Nanobody design against a Halobacillus PilZ domain-containing protein

The target, a PilZ domain-containing protein from Halobacillus (possibly one domain of it): MRYKRHETLRYKFKDPLPASFKIIKIDDHAVDTTQGHGHIINMSPGGLRLAINLKLPAKQKVQLFVETTILNHSLHFISDVVWTKPVGSTQHYGLIFIDDHHEEIMKILKEYHKKQQSNFLLG

The starting binder, a nanobody (VHH): QVQLQESGGGLVQAGGSLRLSCKASGILLEDYITTWYRQAPGKERELVALIFTDGSIATVDSVKGRFTISRDNVQNTVYLEMNNLKPEDTAVYYCNADRQEEEPPYWGQGTQVTVSS

Residues are numbered sequentially along each chain, not by an antibody scheme. Every structure here is predicted, and every verdict on binding is calculated from the modelled interface rather than measured.

The starting site has three parts. Target Ile23, Ile26, Leu54 and Pro57 offer a hydrophobic surface to binder Ile33, Leu47, Leu50 and Phe52. The target strand around Ala30 and Asp32 forms backbone hydrogen bonds with binder Asp61 and Thr59. In a target loop, Lys59 forms a salt bridge with binder Asp98, and Gln60 hydrogen-bonds to binder Tyr37. Each round mutates the best design so far, called the template, and is compared with it.

Round 1. Problem: What follows from mutating threonine 59 to phenylalanine in CDR2? Solution: The calculation strongly disfavors it. Binder Thr59 pairs its backbone with target Asp32, whereas the mutant cannot be placed reliably. Phenylalanine has the same backbone groups, so the trouble may lie in fitting its ring beside the paired strands.

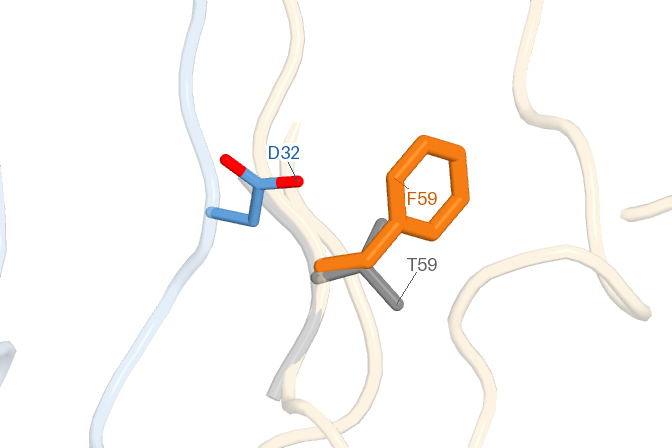
Threonine 59 to phenylalanine near target Asp32, with the old side chain gray, the new one orange and the target blue. Each close-up shows one of several predicted models, with close polar atoms joined by dashes; only those that persist from model to model count as bonds in the text.

Round 2. Problem: How does leucine 50 to tyrosine in CDR2 fare? Solution: It is expected to hurt badly. Binder Leu50 rests against target Ile26, and with tyrosine no dependable complex emerges. A rigid ring with a polar tip may fit this aliphatic contact poorly.

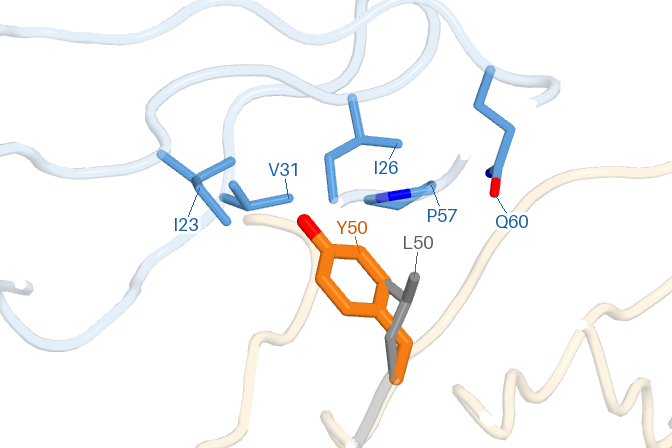
Leucine 50 to tyrosine, with target Ile23, Ile26 and Pro57.

Round 3. Problem: What is the effect of isoleucine 33 to tryptophan, isoleucine 57 to arginine, alanine 58 to histidine and glutamine 100 to glutamate? Solution: A large loss of affinity is expected. In the template, Ile33 of CDR1 meets target Pro57, and Gln100 of CDR3 has a backbone hydrogen bond to target Lys59. In CDR2, Ile57 grazes target residues 32 to 34 and Ala58 sits against target Val31. The mutant's placement is uncertain. Three larger side chains could crowd the interface, but no single mutation can be blamed.

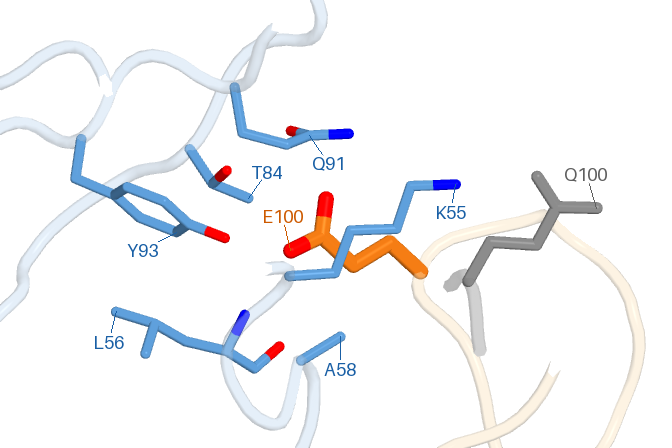
Glutamine 100 to glutamate, with target Lys55, Leu56 and Ala58.

Round 4. Problem: What comes of leucine 50 to isoleucine, aspartate 54 to glutamate, aspartate 98 to alanine and glutamate 101 to methionine? Solution: The set is heavily disfavored, and the model settles on no trustworthy arrangement. Alanine cannot keep the salt bridge from CDR3 Asp98 to target Lys59, and isoleucine reshapes the side chain facing target Ile26. Either could matter. Binder Asp54 and Glu101 have only marginal contacts to lose.

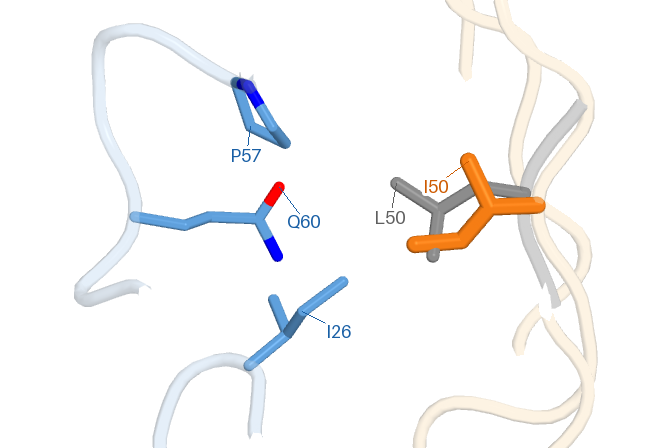
Leucine 50 to isoleucine, with target Ile26, Pro57 and Gln60.

Round 5. Problem: How do leucine 50 to valine and phenylalanine 52 to aspartate work together in CDR2? Solution: They are expected to reduce affinity sharply. Binder Leu50 covers target Ile26, while Phe52 spans target Ile23, Leu54 and Pro57. The mutant has no reliable binding mode, plausibly because a short, charged aspartate is costly to bury on this nonpolar surface, though its effect is not isolated.

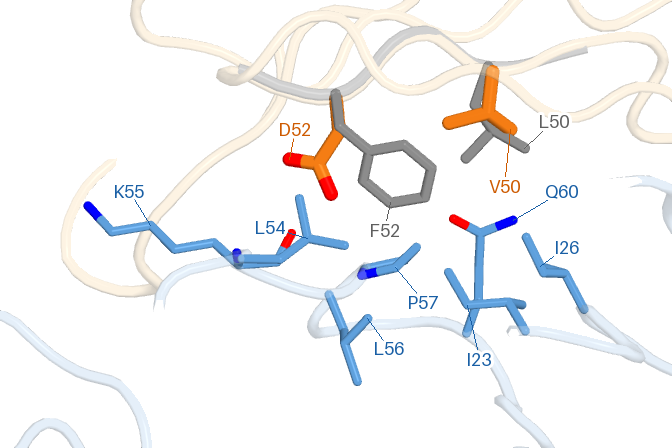
Leucine 50 to valine and phenylalanine 52 to aspartate, with target Ile23, Ile26, Leu54 and Pro57.

Round 6. Problem: What about isoleucine 33 to tyrosine, phenylalanine 52 to leucine, threonine 59 to asparagine and glutamate 101 to valine? Solution: The calculation strongly disfavors them, so the starting design remains the template. The mutations alter both binder residues lying against target Pro57, the one paired with target Asp32 and a peripheral CDR3 position. With the new complex unresolved, the contacts cannot separate their effects.

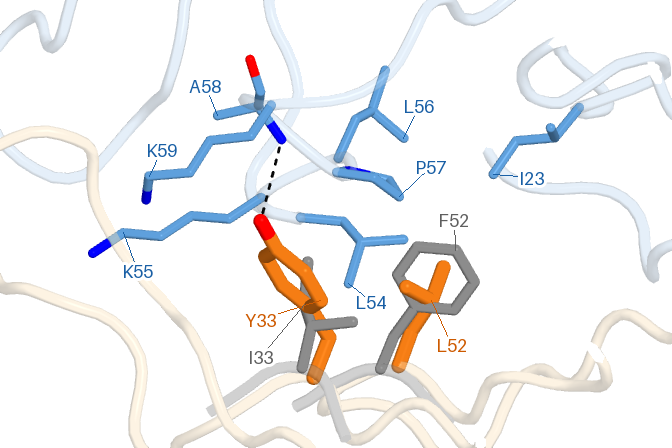
Isoleucine 33 to tyrosine and phenylalanine 52 to leucine, with target Ile23, Leu54 and Pro57.

Round 7. Problem: What follows from leucine 50 to methionine, phenylalanine 52 to methionine, glutamate 103 to proline and proline 104 to tyrosine? Solution: The set is favored and becomes the template. Binder Met50 keeps target Ile26 and adds Pro57, while Met52 keeps target Ile23 and Leu54 but gives up Pro57. In CDR3, Pro103 and Tyr104 only brush target Lys59. Elsewhere, binder Asp54 settles against target Leu54, Glu101 gains a salt bridge to target Lys55, and Glu102 gains a backbone hydrogen bond to target Lys59. Flexible methionines may mold to the hydrophobic surface, and moving the proline may reshape CDR3, but the credit belongs to the group.

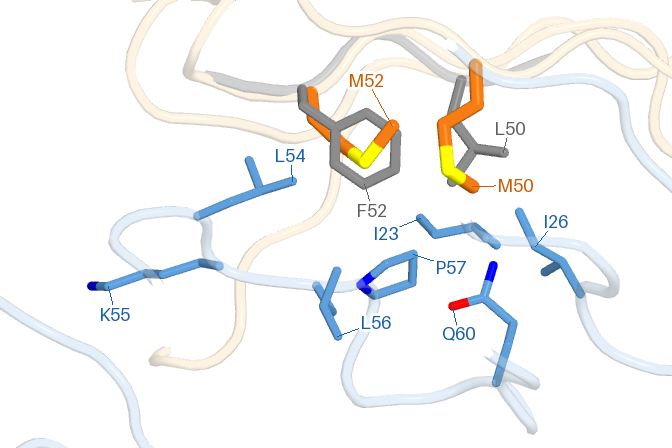
Leucine 50 and phenylalanine 52 each to methionine, with target Ile23, Ile26, Leu54 and Pro57.

Round 8. Problem: How does the template take isoleucine 33 to methionine, isoleucine 57 to phenylalanine, aspartate 98 to glutamate and proline 103 to asparagine? Solution: They are expected to hurt greatly, and the binder's position becomes doubtful. Binder Ile57 and Pro103 make only light contact beforehand, but Ile33 meets target Pro57 and Asp98 pairs with target Lys59. Glutamate keeps the charge, yet its extra length could upset that salt bridge, one of several possible causes.

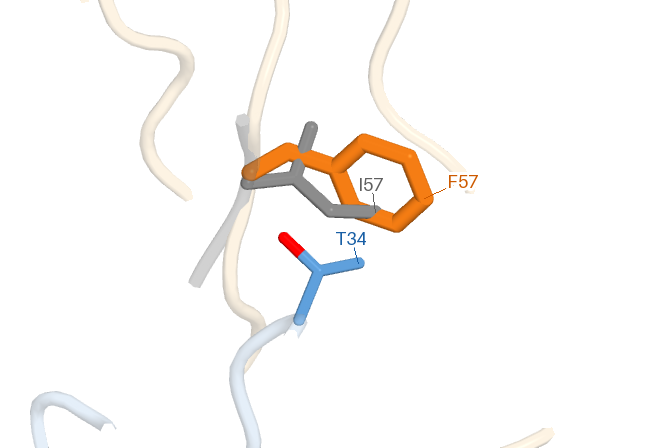
Isoleucine 57 to phenylalanine, with target Thr34.

Round 9. Problem: What does methionine 50 to tyrosine do? Solution: It is expected to reduce affinity. The binder adopts a different pose, in which residue 50 leaves target Ile26 and Pro57 for Asp80, Val82 and Ile96, hydrogen-bonding to Asp80. Together with round 2, this suggests that tyrosine does not suit the original site and that new contacts elsewhere need not compensate.

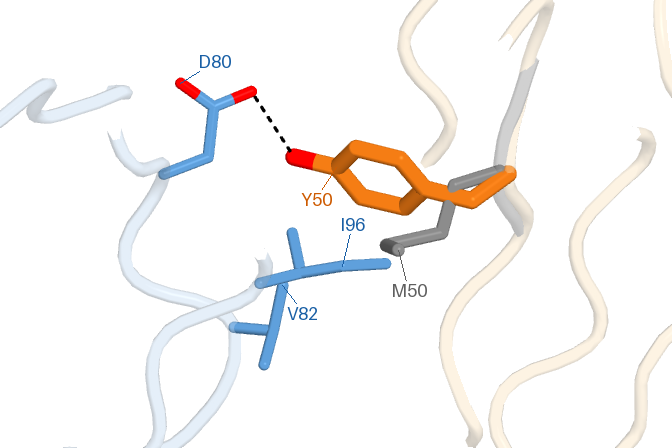
Methionine 50 to tyrosine, with target Asp80, Val82 and Ile96.

Round 10. Problem: How does alanine 58 to tyrosine in CDR2 fare? Solution: It is strongly disfavored by the calculation. Binder Ala58 lies against target Val31, next to the backbone pairing, and the mutant finds no convincing fit. Closely apposed strands probably leave little room for a ring.

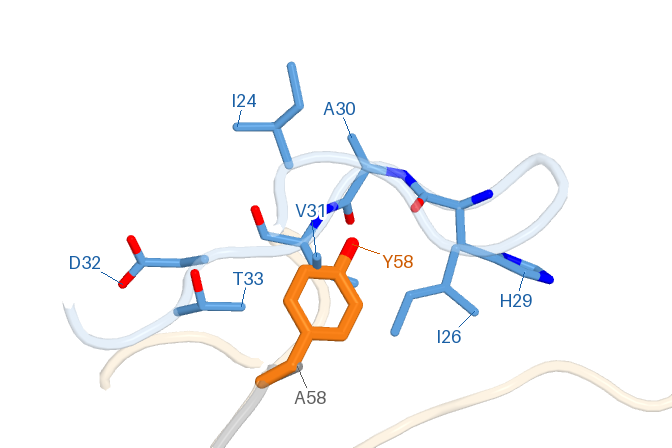
Alanine 58 to tyrosine, with target Ile26, Val31 and Asp32.

Round 11. Problem: What comes of isoleucine 33 to valine with methionine 50 to valine? Solution: Predicted affinity is about the same, and the template stays. Binder Val33 still meets target Pro57, while Val50 keeps target Ile26 but no longer reaches Pro57. Binder Asp98 gains a hydrogen bond to the backbone of target Lys59, and Gln100 loses contact with target Ala58. Smaller aliphatic side chains appear adequate at these two positions.

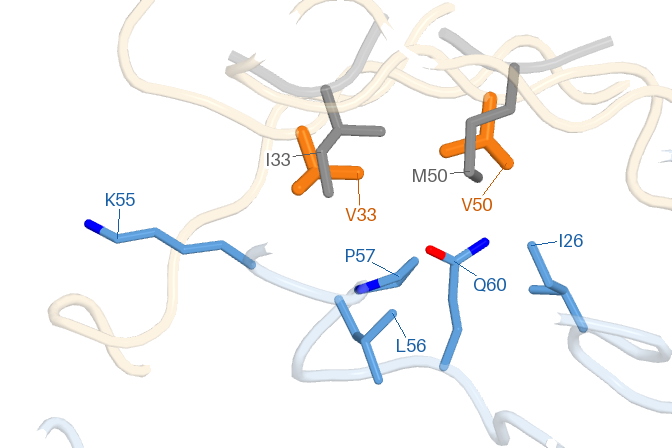
Isoleucine 33 and methionine 50 each to valine, with target Ile26 and Pro57.

Round 12. Problem: What is the effect of proline 103 to valine in CDR3? Solution: The calculation is essentially indifferent, so proline is kept. A glancing contact with target Lys59 becomes a backbone hydrogen bond. Any benefit may be offset by the loss of proline's rigidity.

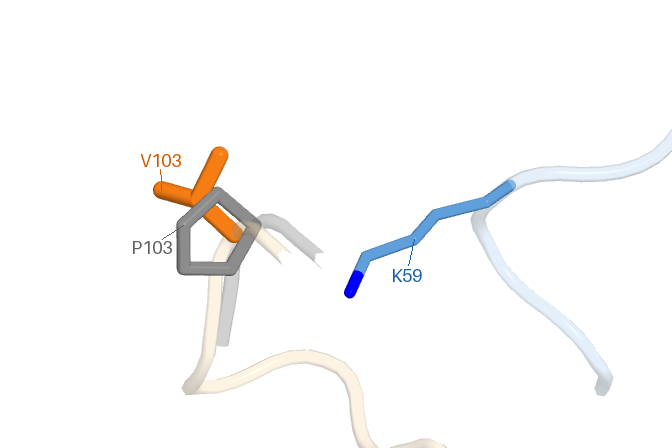
Proline 103 to valine, with target Lys59.

Round 13. Problem: What about isoleucine 33 to threonine, threonine 53 to serine, glycine 55 to aspartate and arginine 99 to lysine? Solution: Affinity is expected to fall steeply. Binder residue 33 loses target Pro57, and residue 53 loses its faint contact with target Leu54. Asp55, like the glycine, finds no lasting partner, while Lys99 preserves the backbone hydrogen bond to target Lys59. Since similarly sized valine keeps the Pro57 contact, threonine's polarity at 33 is a reasonable suspect, though the new charge at 55 could also contribute.

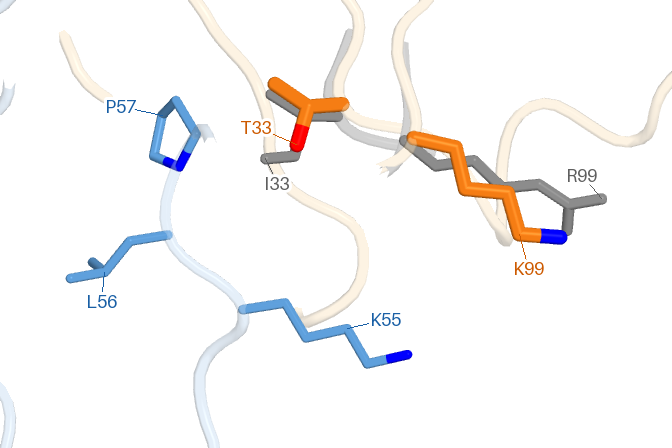
Isoleucine 33 to threonine and arginine 99 to lysine, with target Lys55, Leu56 and Pro57.

Round 14. Problem: What does alanine 58 to tryptophan do? Solution: It is expected to hurt severely. The template's contact with target Val31 gives way to a complex that cannot be modelled with confidence. This echoes tyrosine in round 10 and supports the inference that space here is tight.

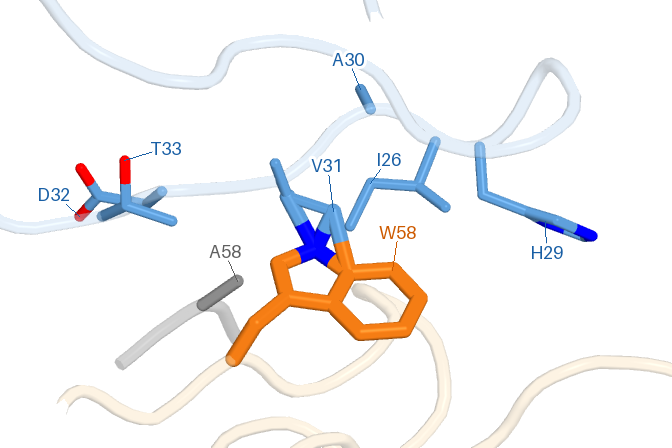
Alanine 58 to tryptophan, with target Ile26, Val31 and Asp32.

Round 15. Problem: How does glutamate 101 to glutamine in CDR3 fare? Solution: Little change in affinity is expected, and glutamate stays. The neutral amide loses the salt bridge to target Lys55 and makes no steady contact in its place. That bridge seems to contribute little, perhaps because water competes for both charges.

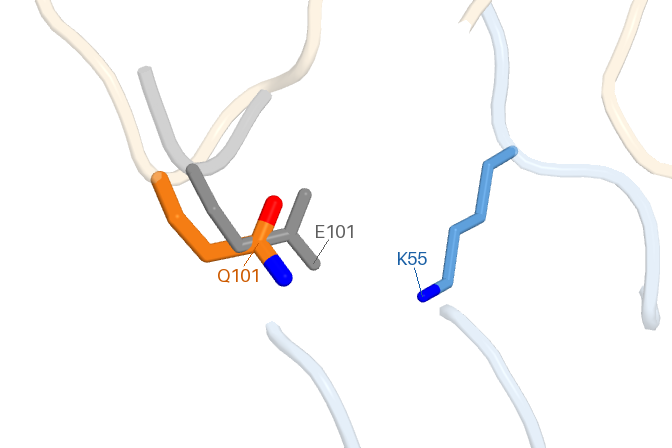
Glutamate 101 to glutamine, with target Lys55.

Round 16. Problem: What follows from threonine 53 to serine with serine 56 to phenylalanine in CDR2? Solution: The pair is expected to enhance affinity and is carried forward. Where binder Ser56 only skims target Thr34 and Leu54, Phe56 nestles among target Phe21, Ile23, Thr33, Thr34, Gly36 and Leu54. Binder Met52 also picks up target Pro57, while residue 53 gives up its slight contact with Leu54. Burying the ring against a partly hydrophobic patch is the likeliest explanation, although neither mutation is tested alone.

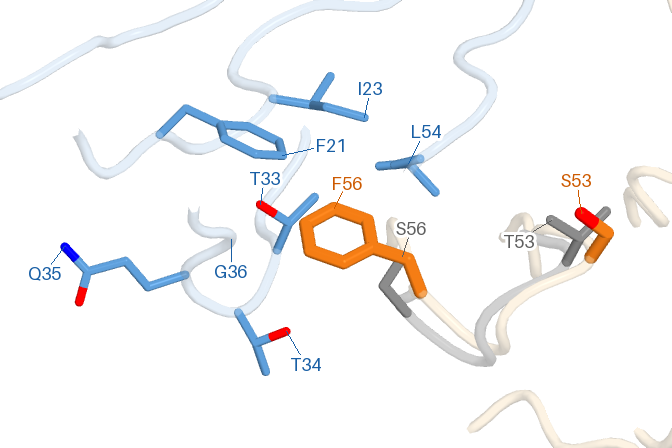
Threonine 53 to serine and serine 56 to phenylalanine, with target Phe21, Ile23, Thr34 and Leu54.

Round 17. Problem: What is the effect of glycine 55 to threonine in CDR2? Solution: It is expected to help and joins the template. Glycine has no stable contact, whereas Thr55 makes a backbone hydrogen bond to target Thr34, and binder Ile57 now pairs its backbone with that same residue. Binder Phe56 adds target Gln35, and Ile33 adds target Leu56. In exchange, binder Met52 loses target Leu54, and Asp61 loses its backbone bond to target Ala30. Replacing flexible glycine may steady CDR2 in a shape suited to this pairing.

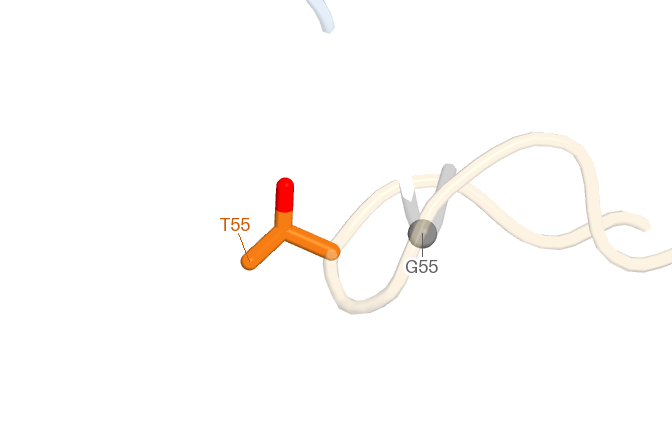
Glycine 55 to threonine, with no target residue drawn.

Round 18. Problem: What comes of methionine 50 to leucine, methionine 52 to isoleucine, glutamate 101 to aspartate and proline 105 to aspartate? Solution: The calculation strongly disfavors the set. Binder Leu50 holds only target Ile26, and residue 52 trades target Ile23 and Pro57 for Leu54 and Leu56. Binder Asp101 loses the bridge to target Lys55, and residue 105 stays out of contact, although Ala58 gains target Thr33. Rounds 11 and 15 tolerate similar losses at 50 and 101, so suspicion falls on the branched isoleucine at 52 or the mutation at 105, without proof for either.

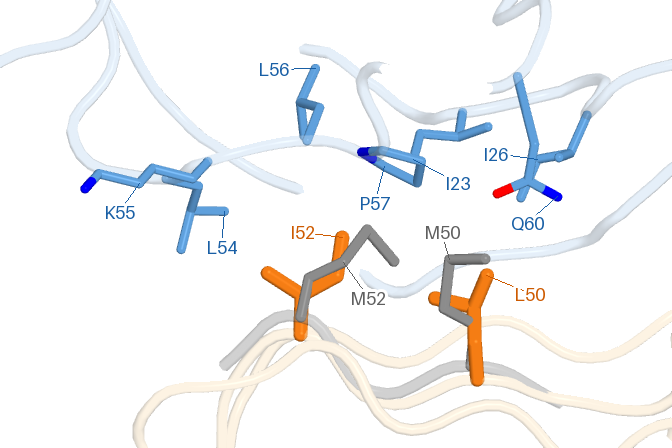
Methionine 50 to leucine and methionine 52 to isoleucine, with target Ile23, Ile26, Leu54, Leu56 and Pro57.

The best design comes from round 17. It has a confidently predicted interface and is strongly favored over the start, from which it differs by Met50, Met52, Ser53, Thr55, Phe56, Pro103 and Tyr104.

Its sequence: QVQLQESGGGLVQAGGSLRLSCKASGILLEDYITTWYRQAPGKERELVAMIMSDTFIATVDSVKGRFTISRDNVQNTVYLEMNNLKPEDTAVYYCNADRQEEPYPYWGQGTQVTVSS

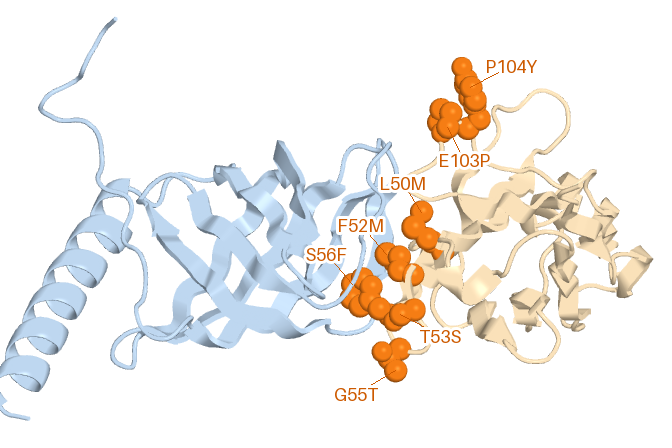
The whole final complex, with the target pale blue, the binder pale orange and the side chains that differ from the start as orange spheres.

What does this target want from a binder? The predictions favor a hydrophobic face built mainly from CDR2. Phenylalanine at binder position 56 covers the patch around target Phe21, Ile23 and Leu54. Methionines at 50 and 52, with isoleucine at 33, cover target Ile23, Ile26 and Pro57, and valines at 33 and 50 are tolerated together.

They also favor backbone pairing of binder 57 and 59 with target Thr34 and Asp32, with threonine at 55 and a small alanine at 58. At the target's polar loop, the favored designs keep binder Asp98 against Lys59 and Tyr37 against Gln60, although neither is tested alone. The salt bridge from binder Glu101 appears dispensable.

The clearest things to avoid are tyrosine at binder position 50, large aromatics at 58 and phenylalanine at 59. Polar or bulky residues at 33, aspartate or isoleucine at 52 and replacements for Asp98 also warrant caution, though they are disfavored only in combination with other mutations.